How does a binder grip a helical surface that is crowded with carboxylates but also exposes greasy side chains? That is the problem at this site on a DUF2017 family protein from Microbacteriaceae, where glutamates lie alongside isoleucine, leucine, phenylalanine and an arginine. The binder is a nanobody, numbered sequentially along its chain rather than by an antibody scheme.

Target: MMLWHWDGHAFAAEFSDIERAILAELAGQLARLVEDRDRRDPAVARLLPDAYRDDEGSASEFRRLTQGELAENKIAAARGLAVRMQDERVRLDETEAWNWLRALTDLRLVLASRLGLDEGGGPQATSNGSAPARPVEATMDAAEYDAGAEGDEERQFLRNAFEWLAYVQESLIAAMDRRG

Starting nanobody: QVQLVESGGGLVQAGDSLRLSCAASGRTFSDYAMGWFRQALGKEREFVAVINWDGLATYYTDSVKGRFTISRDNAKNTVYLQMNSLKPEDTAVYYCARGRPGGYVLQFRERYVDYWGQGTQVTVSS

Folding the sequences together gives this model.
């Protein structure tokens, strides 16, 4: 069964304890990252492009206000997603579903930055189209992280999350398309 | 230096509840994942629960899911473990632990803990 389905009134999914922990933590980190806006973090440039930062005056003030609104929207979407992970069952209306798609895209941009992947958001050299449909539980078991070097375990965890988030997003898109 | 001080342990009967507290010193408490491990007599220390820096991501070992709840109060630099429906199998010394900077809750393992408390004894009788 696909992760997301239309139940007649909402887009519904169930997440395991592991999946909820991953989503809540990544969404919380995204919200903090956007709130802090530390220019030294390369993920910030991907989330909040600063195309006009060299200008001064009234045009510069308008760009600052617009970027601030974009940041607030991203923070709200990320925190909304994190709060939904407090419950095993998630039900989204269409507006919430679109906010989830935007947040999932932002989460993947952050992970791509951490992994050193192309700005296209796909895995280098291994992207062949659709994301794998495998559930995260099969690939991110806590026991898998007992055996490796610390850096390798963290990188593998981030790669598994990156691929799983594509599955979550693709499943939601498919449910929205099937509804009509 | 960071110090972690546990309290709230004791002797209780099966089915009872206890609440453990861990007070942390230091100025950056809100930057770290915090958690609990336990060690029964003659056994290796095992993971119990972890909570991330903002409190929204939690994870529990299977044997305590639904009975134990981890929480934190960043204003008080304190992490809590509410233990309900206690069983004799929960008898152990409970240790507060602080993770490394930037760590993830699913990677909260003994070898990646930066600081340990002294432990507090919880004994659950039949």
């Amino acid at each position: 069964m696909m992760l997301w389905h239309w139940d007649g009134h909402a887009f519904a999914a169930e997440f395991s304890d592991i999946e909820r922990a991953i989503l809540a933590e990544l969404a919380g980190q995204l919200a903090r990252l956007v709130e802090d806006r530390d220019r030294r973090d390369p993920a910030v440039a991907r989330l909040l492009p600063d195309a006009y930062r060299d200008d001064e005056g009234s045009a510069s003030e308008f760009r600052r206000l617009t970027q601030g609104e974009l940041a607030e929207n991203k923070i709200a979407a990320a925190r909304g997603l994190a709060v939904r992970m407090q419950d095993e069952r998630v039900r989204l209306d269409e507006t919430e579903a679109w906010n989830w798609l935007r947040a999932l895209t932002d989460l993947r941009l952050v992970l791509a930055s951490r992994l050193g992947l192309d700005e296209g958001g796909g895995p280098q050299a291994t992207s062949n189209g659709s994301a794998p449909a495998r559930p995260v539980e099969a690939t991110m078991d806590a026991a898998e992280y007992d055996a490796g070097a610390e850096g390798d375990e963290e990188r593998q965890f981030l790669r598994n999350a990156f691929e799983w988030l594509a599955y979550v997003q693709e499943s939601l898109i498919a449910a929205m398309d099937r509804r009509g | 230096q960071v110090q972690l001080v546990e309290s709230g342990g004791g002797l209780v009967q099966a089915g009872d509840s206890l609440r453990l507290s861990c007070a942390a010193s230091g100025r950056t408490f809100s930057d770290y994942a915090m958690g609990w491990f336990r060690q029964a007599l003659g056994k290796e220390r095992e993971f119990v629960a972890v909570i991330n820096w903002d409190g929204l991501a939690t994870y529990y070992t299977d044997s305590v899911k639904g009975r134990f709840t981890i929480s934190r109060d960043n204003a008080k630099n304190t992490v809590y473990l509410q233990m309900n429906s206690l069983k004799p199998e929960d008898t152990a010394v409970y240790y507060c632990a602080r993770g490394r900077p930037g760590g993830y809750v699913l990677q909260f393992r003994e070898r990646y803990v930066d600081y340990w408390g002294q432990g507090t004894q919880v004994t659950v009788s039949s």

Every structure and effect here is a model's prediction, plausible but never checked by measurement. Each round alters the template, meaning the best design so far, and is judged against it.

Round one changes Leu56 to Ala in CDR2, where the backbone hydrogen-bonds to the target's Gln86. When this substitution enters the template, predicted binding declines sharply. The model finds no reliable pose. Alanine could make the same backbone bond, so the leucine side chain may help seat the loop.

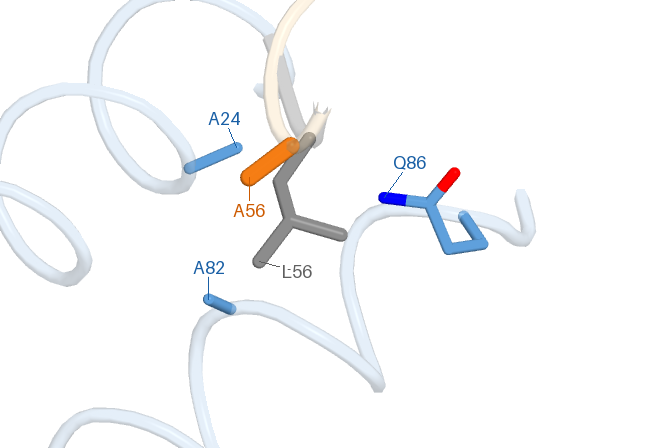
Leu56 to Ala, overlaid on the earlier pose near the target's Ala24, Ala82 and Gln86, with the old side chain gray, the new one orange and target residues blue. Each close-up shows one of several predicted models, with close polar atoms joined by dashes; the text counts only contacts that most of the models share.

Round two combines Asp54 to Ala with Thr58 to Glu. These CDR2 residues only graze the target's Gly28 and Ala21, respectively. With both introduced, modelled binding is greatly weakened. No dependable pose emerges, and such faint contacts explain little about which substitution matters.

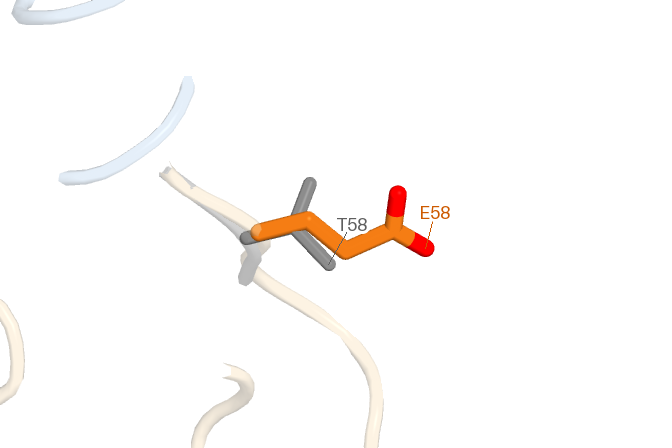
Thr58 to Glu, overlaid on the earlier pose, with no target residue near enough to draw.

Round three changes Gly102 to Asp in CDR3, at a position that brushes the target's Glu154. Bearing this substitution, the binder is predicted to bind less strongly. Its placement becomes uncertain. The new carboxylate may be repelled by the acidic surface, or the loop may need glycine's flexibility.

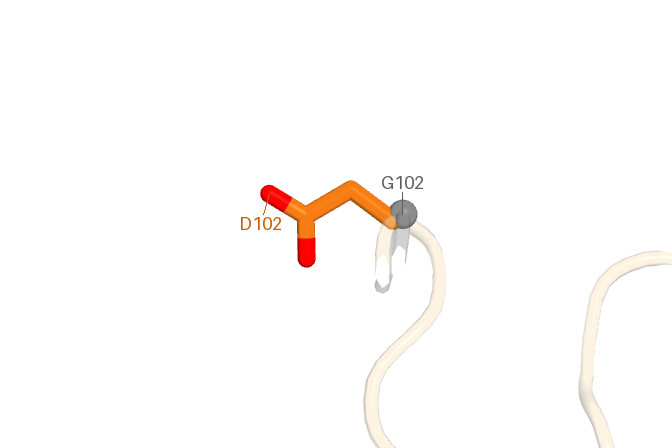
Gly102 to Asp, with no target residue within drawing range.

Round four turns to CDR1, where Asp31 forms a salt bridge with the target's Arg32. Asp31 to Ala: a much worse binder, by prediction. The model cannot place it with confidence. Alanine has no charge to offer the arginine, which suggests that this ion pair is an important anchor.

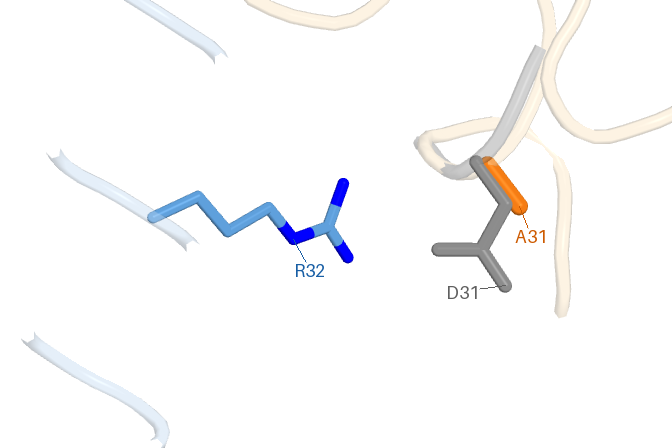
Asp31 to Ala, overlaid on the earlier pose beside the target's Arg32.

Round five pairs Leu56 to Met with Leu106 to Tyr. The first position supplies the backbone bond to the target's Gln86, while the second, in CDR3, rests against the target's Ile22 and Phe157. When these enter the template, computed binding falls steeply. There is no trustworthy pose, and this round cannot separate the two effects.

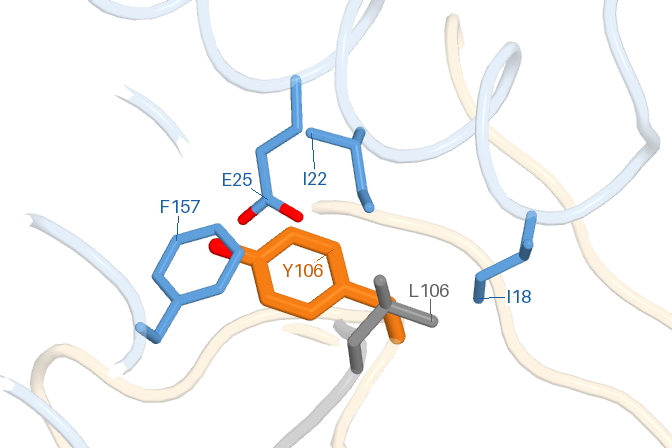
Leu106 to Tyr among the target's Ile18, Ile22, Glu25 and Phe157.

Round six tries Asp54 to Tyr and Leu56 to Ile, at the positions that skim the target's Gly28 and bond to its Gln86. With the pair introduced, predicted binding is severely weakened. The pose is again unresolved. A bulky ring or a beta-branched side chain might distort CDR2, but neither is tested alone.

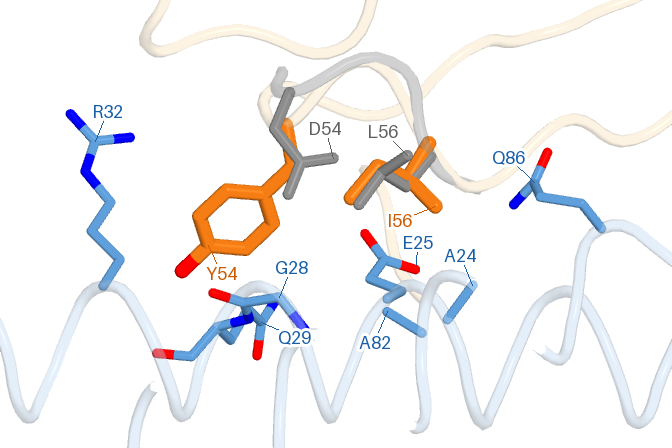
Asp54 to Tyr and Leu56 to Ile, overlaid on the earlier pose near the target's Ala24, Gly28, Arg32 and Gln86.

Round seven changes Tyr112 to Arg in CDR3. The tyrosine leans on the target's Glu150 and hydrogen-bonds to its Glu153. Bearing this substitution, the binder is expected to bind more strongly. Arg112 makes a salt bridge with Glu153, and a full positive charge probably suits this glutamate cluster better than a neutral hydroxyl does. The template now carries Arg112.

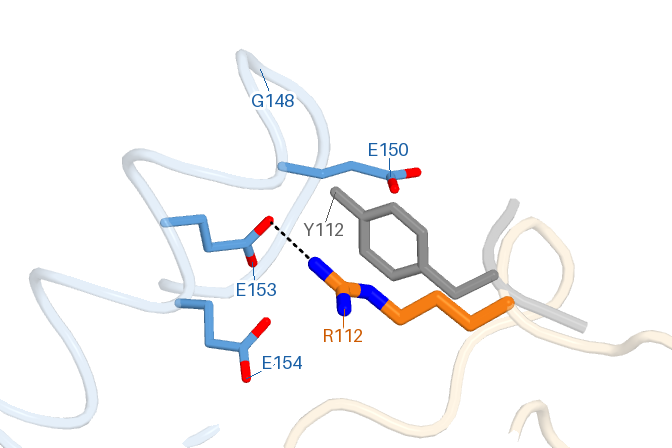
Tyr112 to Arg beside the target's Glu150, Glu153 and Glu154.

Round eight involves Leu56, with its backbone bond to the target's Gln86, and Gln107 in CDR3, which lies against the target's Phe157. Leu56 to Thr plus Gln107 to Lys: a far worse binder in the model. No convincing pose is found. Threonine may be too small, or lysine a poor neighbour for an aromatic ring, but the effects are entangled.

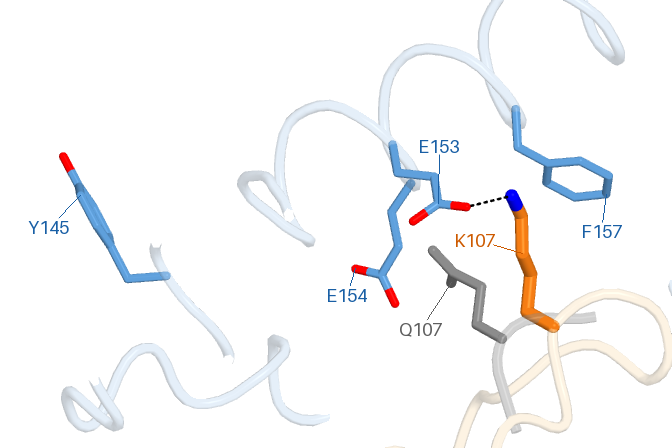
Gln107 to Lys near the target's Tyr145, Glu153, Glu154 and Phe157.

Round nine makes Leu106 to Tyr alone, replacing the side chain that meets the target's Ile22 and Phe157. When it enters the template, predicted binding drops sharply. The tyrosine keeps both contacts and reaches the target's Ile18, and the binder's Tyr104 gains the target's Gln29, but the binder's Gln107 loses Phe157. The larger, more polar ring probably fits this greasy patch poorly and displaces its neighbour. This substitution could account for round five by itself.

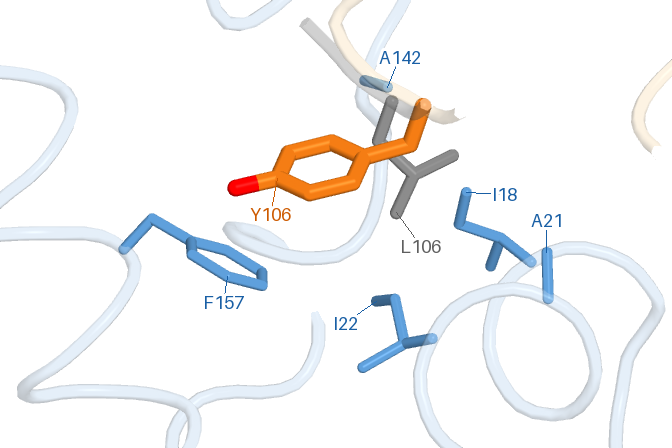
Leu106 to Tyr with the target's Ile18, Ala21, Ile22 and Phe157.

Round ten changes Gln107 to Leu, where the glutamine touches the target's Phe157. With this substitution, modelled binding is greatly improved. Leu107 nestles against the target's Glu153, Glu154 and Phe157, and its hydrocarbon likely suits the ring and the glutamates' methylene stems better than an amide does. The gain comes even though the binder's Ser30 loses a backbone bond to the target's Arg32 and its Arg111 loses salt bridges to the target's Glu150 and Glu153. Leu107 joins the template.

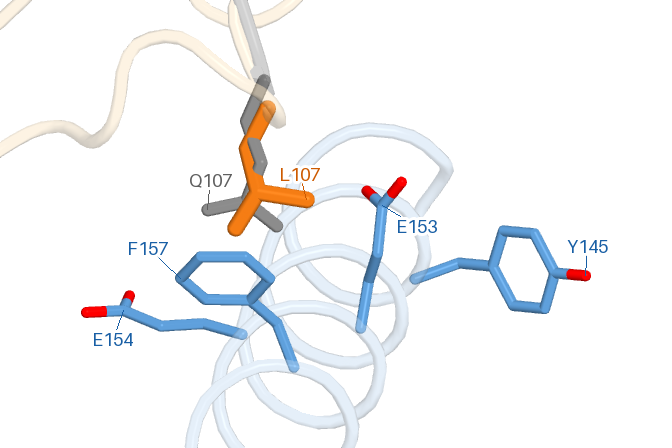
Gln107 to Leu alongside the target's Tyr145, Glu153, Glu154 and Phe157.

Round eleven combines Asn52 to Ser and Trp53 to Phe in CDR2. The asparagine grazes the target's Glu25, and the tryptophan lies over its Gly28 and Arg32. Bearing both substitutions, the binder is predicted to bind more strongly. Ser52 stays just within reach of Glu25, Phe53 keeps the old contacts and adds the target's Gln29, and the binder's Ser30 regains its backbone bond to Arg32. Smaller side chains may let the loop settle against the helix, though neither can be credited separately. Both stay in the template.

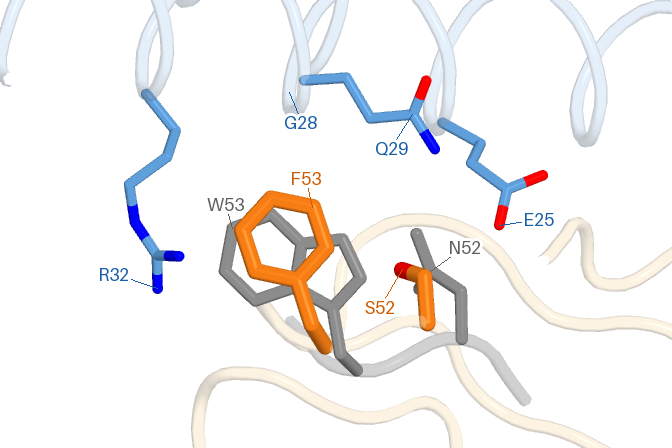
Asn52 to Ser and Trp53 to Phe facing the target's Glu25, Gly28, Gln29 and Arg32.

Round twelve takes Leu107, which contacts the target's Glu153, Glu154 and Phe157, and Arg109, which forms a salt bridge with Glu153. Leu107 to Ser plus Arg109 to Ser: a much poorer binder, as computed. Neither serine holds a steady contact, and the pose shifts. The backbone bonds from the binder's Ser30 and Leu56 disappear, as does the packing of its Arg112 against the target's Glu150. Removing a hydrophobic contact and an ion pair together probably unmoors CDR3.

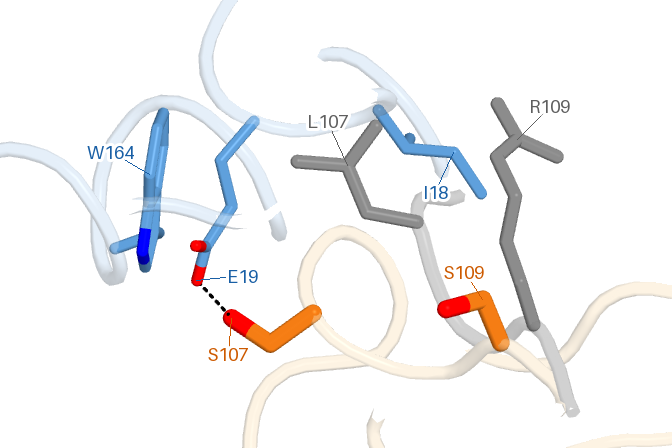
Leu107 to Ser and Arg109 to Ser, with the old binder overlaid on the new pose and the target's Ile18, Glu19 and Trp164 drawn.

Round thirteen changes Leu56 to Tyr, at the backbone bond to the target's Gln86. When this enters the template, predicted binding holds about steady. The bond survives, the ring adds contacts with the target's Ala82 and Val83, and the binder's Ser52 settles against the target's Glu25. Taken with the alanine result, this suggests the position needs some bulk but gains little from more. The template keeps leucine.

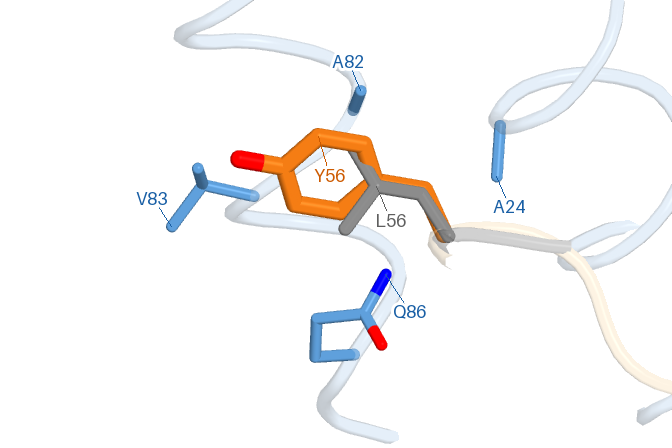
Leu56 to Tyr near the target's Ala24, Ala82, Val83 and Gln86.

Round fourteen pairs Ser30 to Asp in CDR1 with Thr58 to Tyr. The serine's backbone bonds to the target's Arg32, and the threonine brushes its Ala21. With both introduced, modelled binding is left essentially unchanged. Asp30 keeps the bond and adds a salt bridge to Arg32, while Tyr58 only skims the target's Ala21 and Gln86. A second carboxylate may add little when the binder's Asp31 already serves that arginine. Neither is kept.

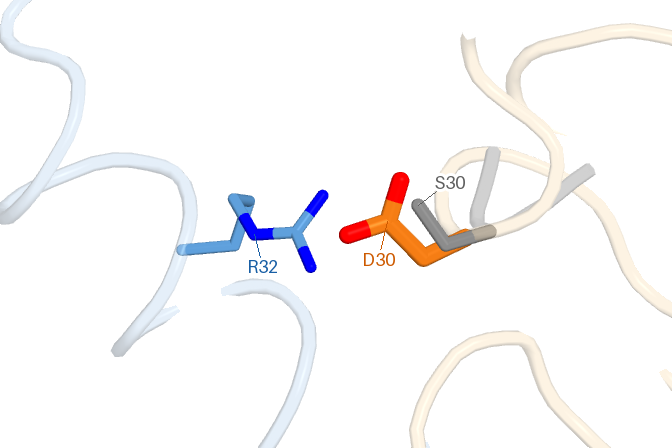
Ser30 to Asp beside the target's Arg32.

Round fifteen changes Ser52 to Tyr, where the serine lightly touches the target's Glu25. Bearing this substitution, the binder is expected to bind far less strongly. Tyr52 presses against Glu25, and the binder's Leu106 and Arg109 gain contacts with the target's Ile18 and Ala142 backbone, respectively. However, the binder's Phe53 loses the target's Gly28, and its Ala57 loses the target's Ala21. The ring probably wedges CDR2 away from the helix in a way that serine and asparagine do not.

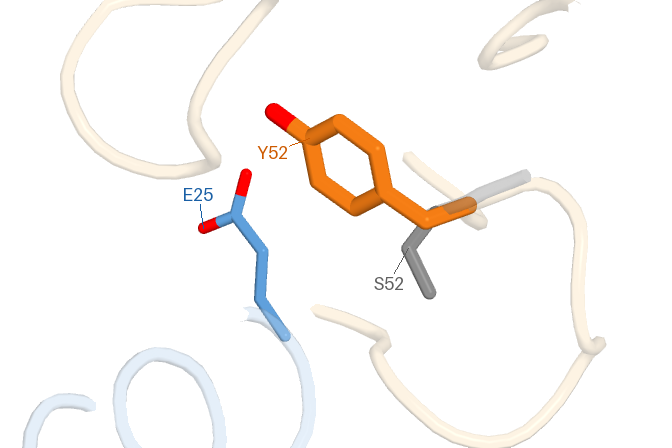
Ser52 to Tyr against the target's Glu25.

Round sixteen concerns Arg111 in CDR3, which rests on the target's Tyr145 and Glu150. Arg111 to Gly: no real change in predicted binding. Glycine retains only a faint contact with Glu150, so this arginine, which has no salt bridge in the template, seems to contribute little. The template stays as it is.

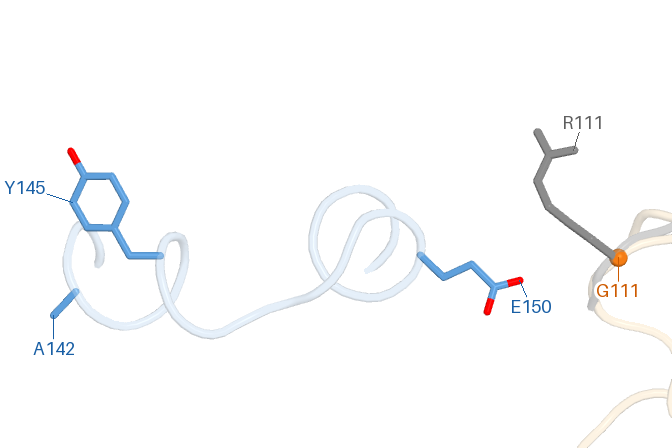
Arg111 to Gly near the target's Ala142, Tyr145 and Glu150.

The best design overall is the template from round eleven, carrying Asn52 to Ser, Trp53 to Phe, Gln107 to Leu and Tyr112 to Arg. It has a confidently modelled interface and is predicted to bind far better than the starting nanobody.

Final nanobody: QVQLVESGGGLVQAGDSLRLSCAASGRTFSDYAMGWFRQALGKEREFVAVISFDGLATYYTDSVKGRFTISRDNAKNTVYLQMNSLKPEDTAVYYCARGRPGGYVLLFRERRVDYWGQGTQVTVSS

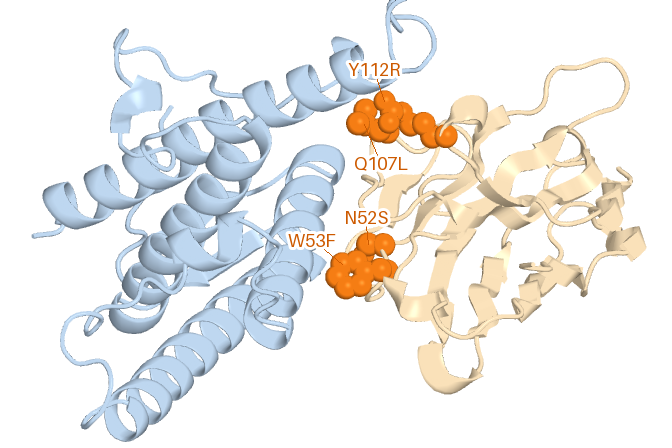
The whole final complex, with the target pale blue, the binder pale orange and side chains that differ from the start as orange spheres.

For this target, the predictions favor a CDR3 with a hydrophobic centre and positively charged flanks. The binder's Tyr104, Leu106 and Leu107 surround the target's Phe157, with leucine preferred to tyrosine at 106 and to glutamine at 107. The binder's Arg100, Arg109 and Arg112 pair with the target's Glu150, Glu153 and Glu154, whereas its Arg111 appears dispensable. Along the helix bearing the target's Arg32, the model favors an acid at binder position 31, a small residue at 52 together with phenylalanine at 53, and leucine or tyrosine at 56.

The predictions argue against alanine at 31 or 56, tyrosine at 52 or 106, aspartate at 102, and trimming 107 and 109 together. Extra contacts are a poor guide here, since a larger side chain can gain a few while pushing its neighbours off the target.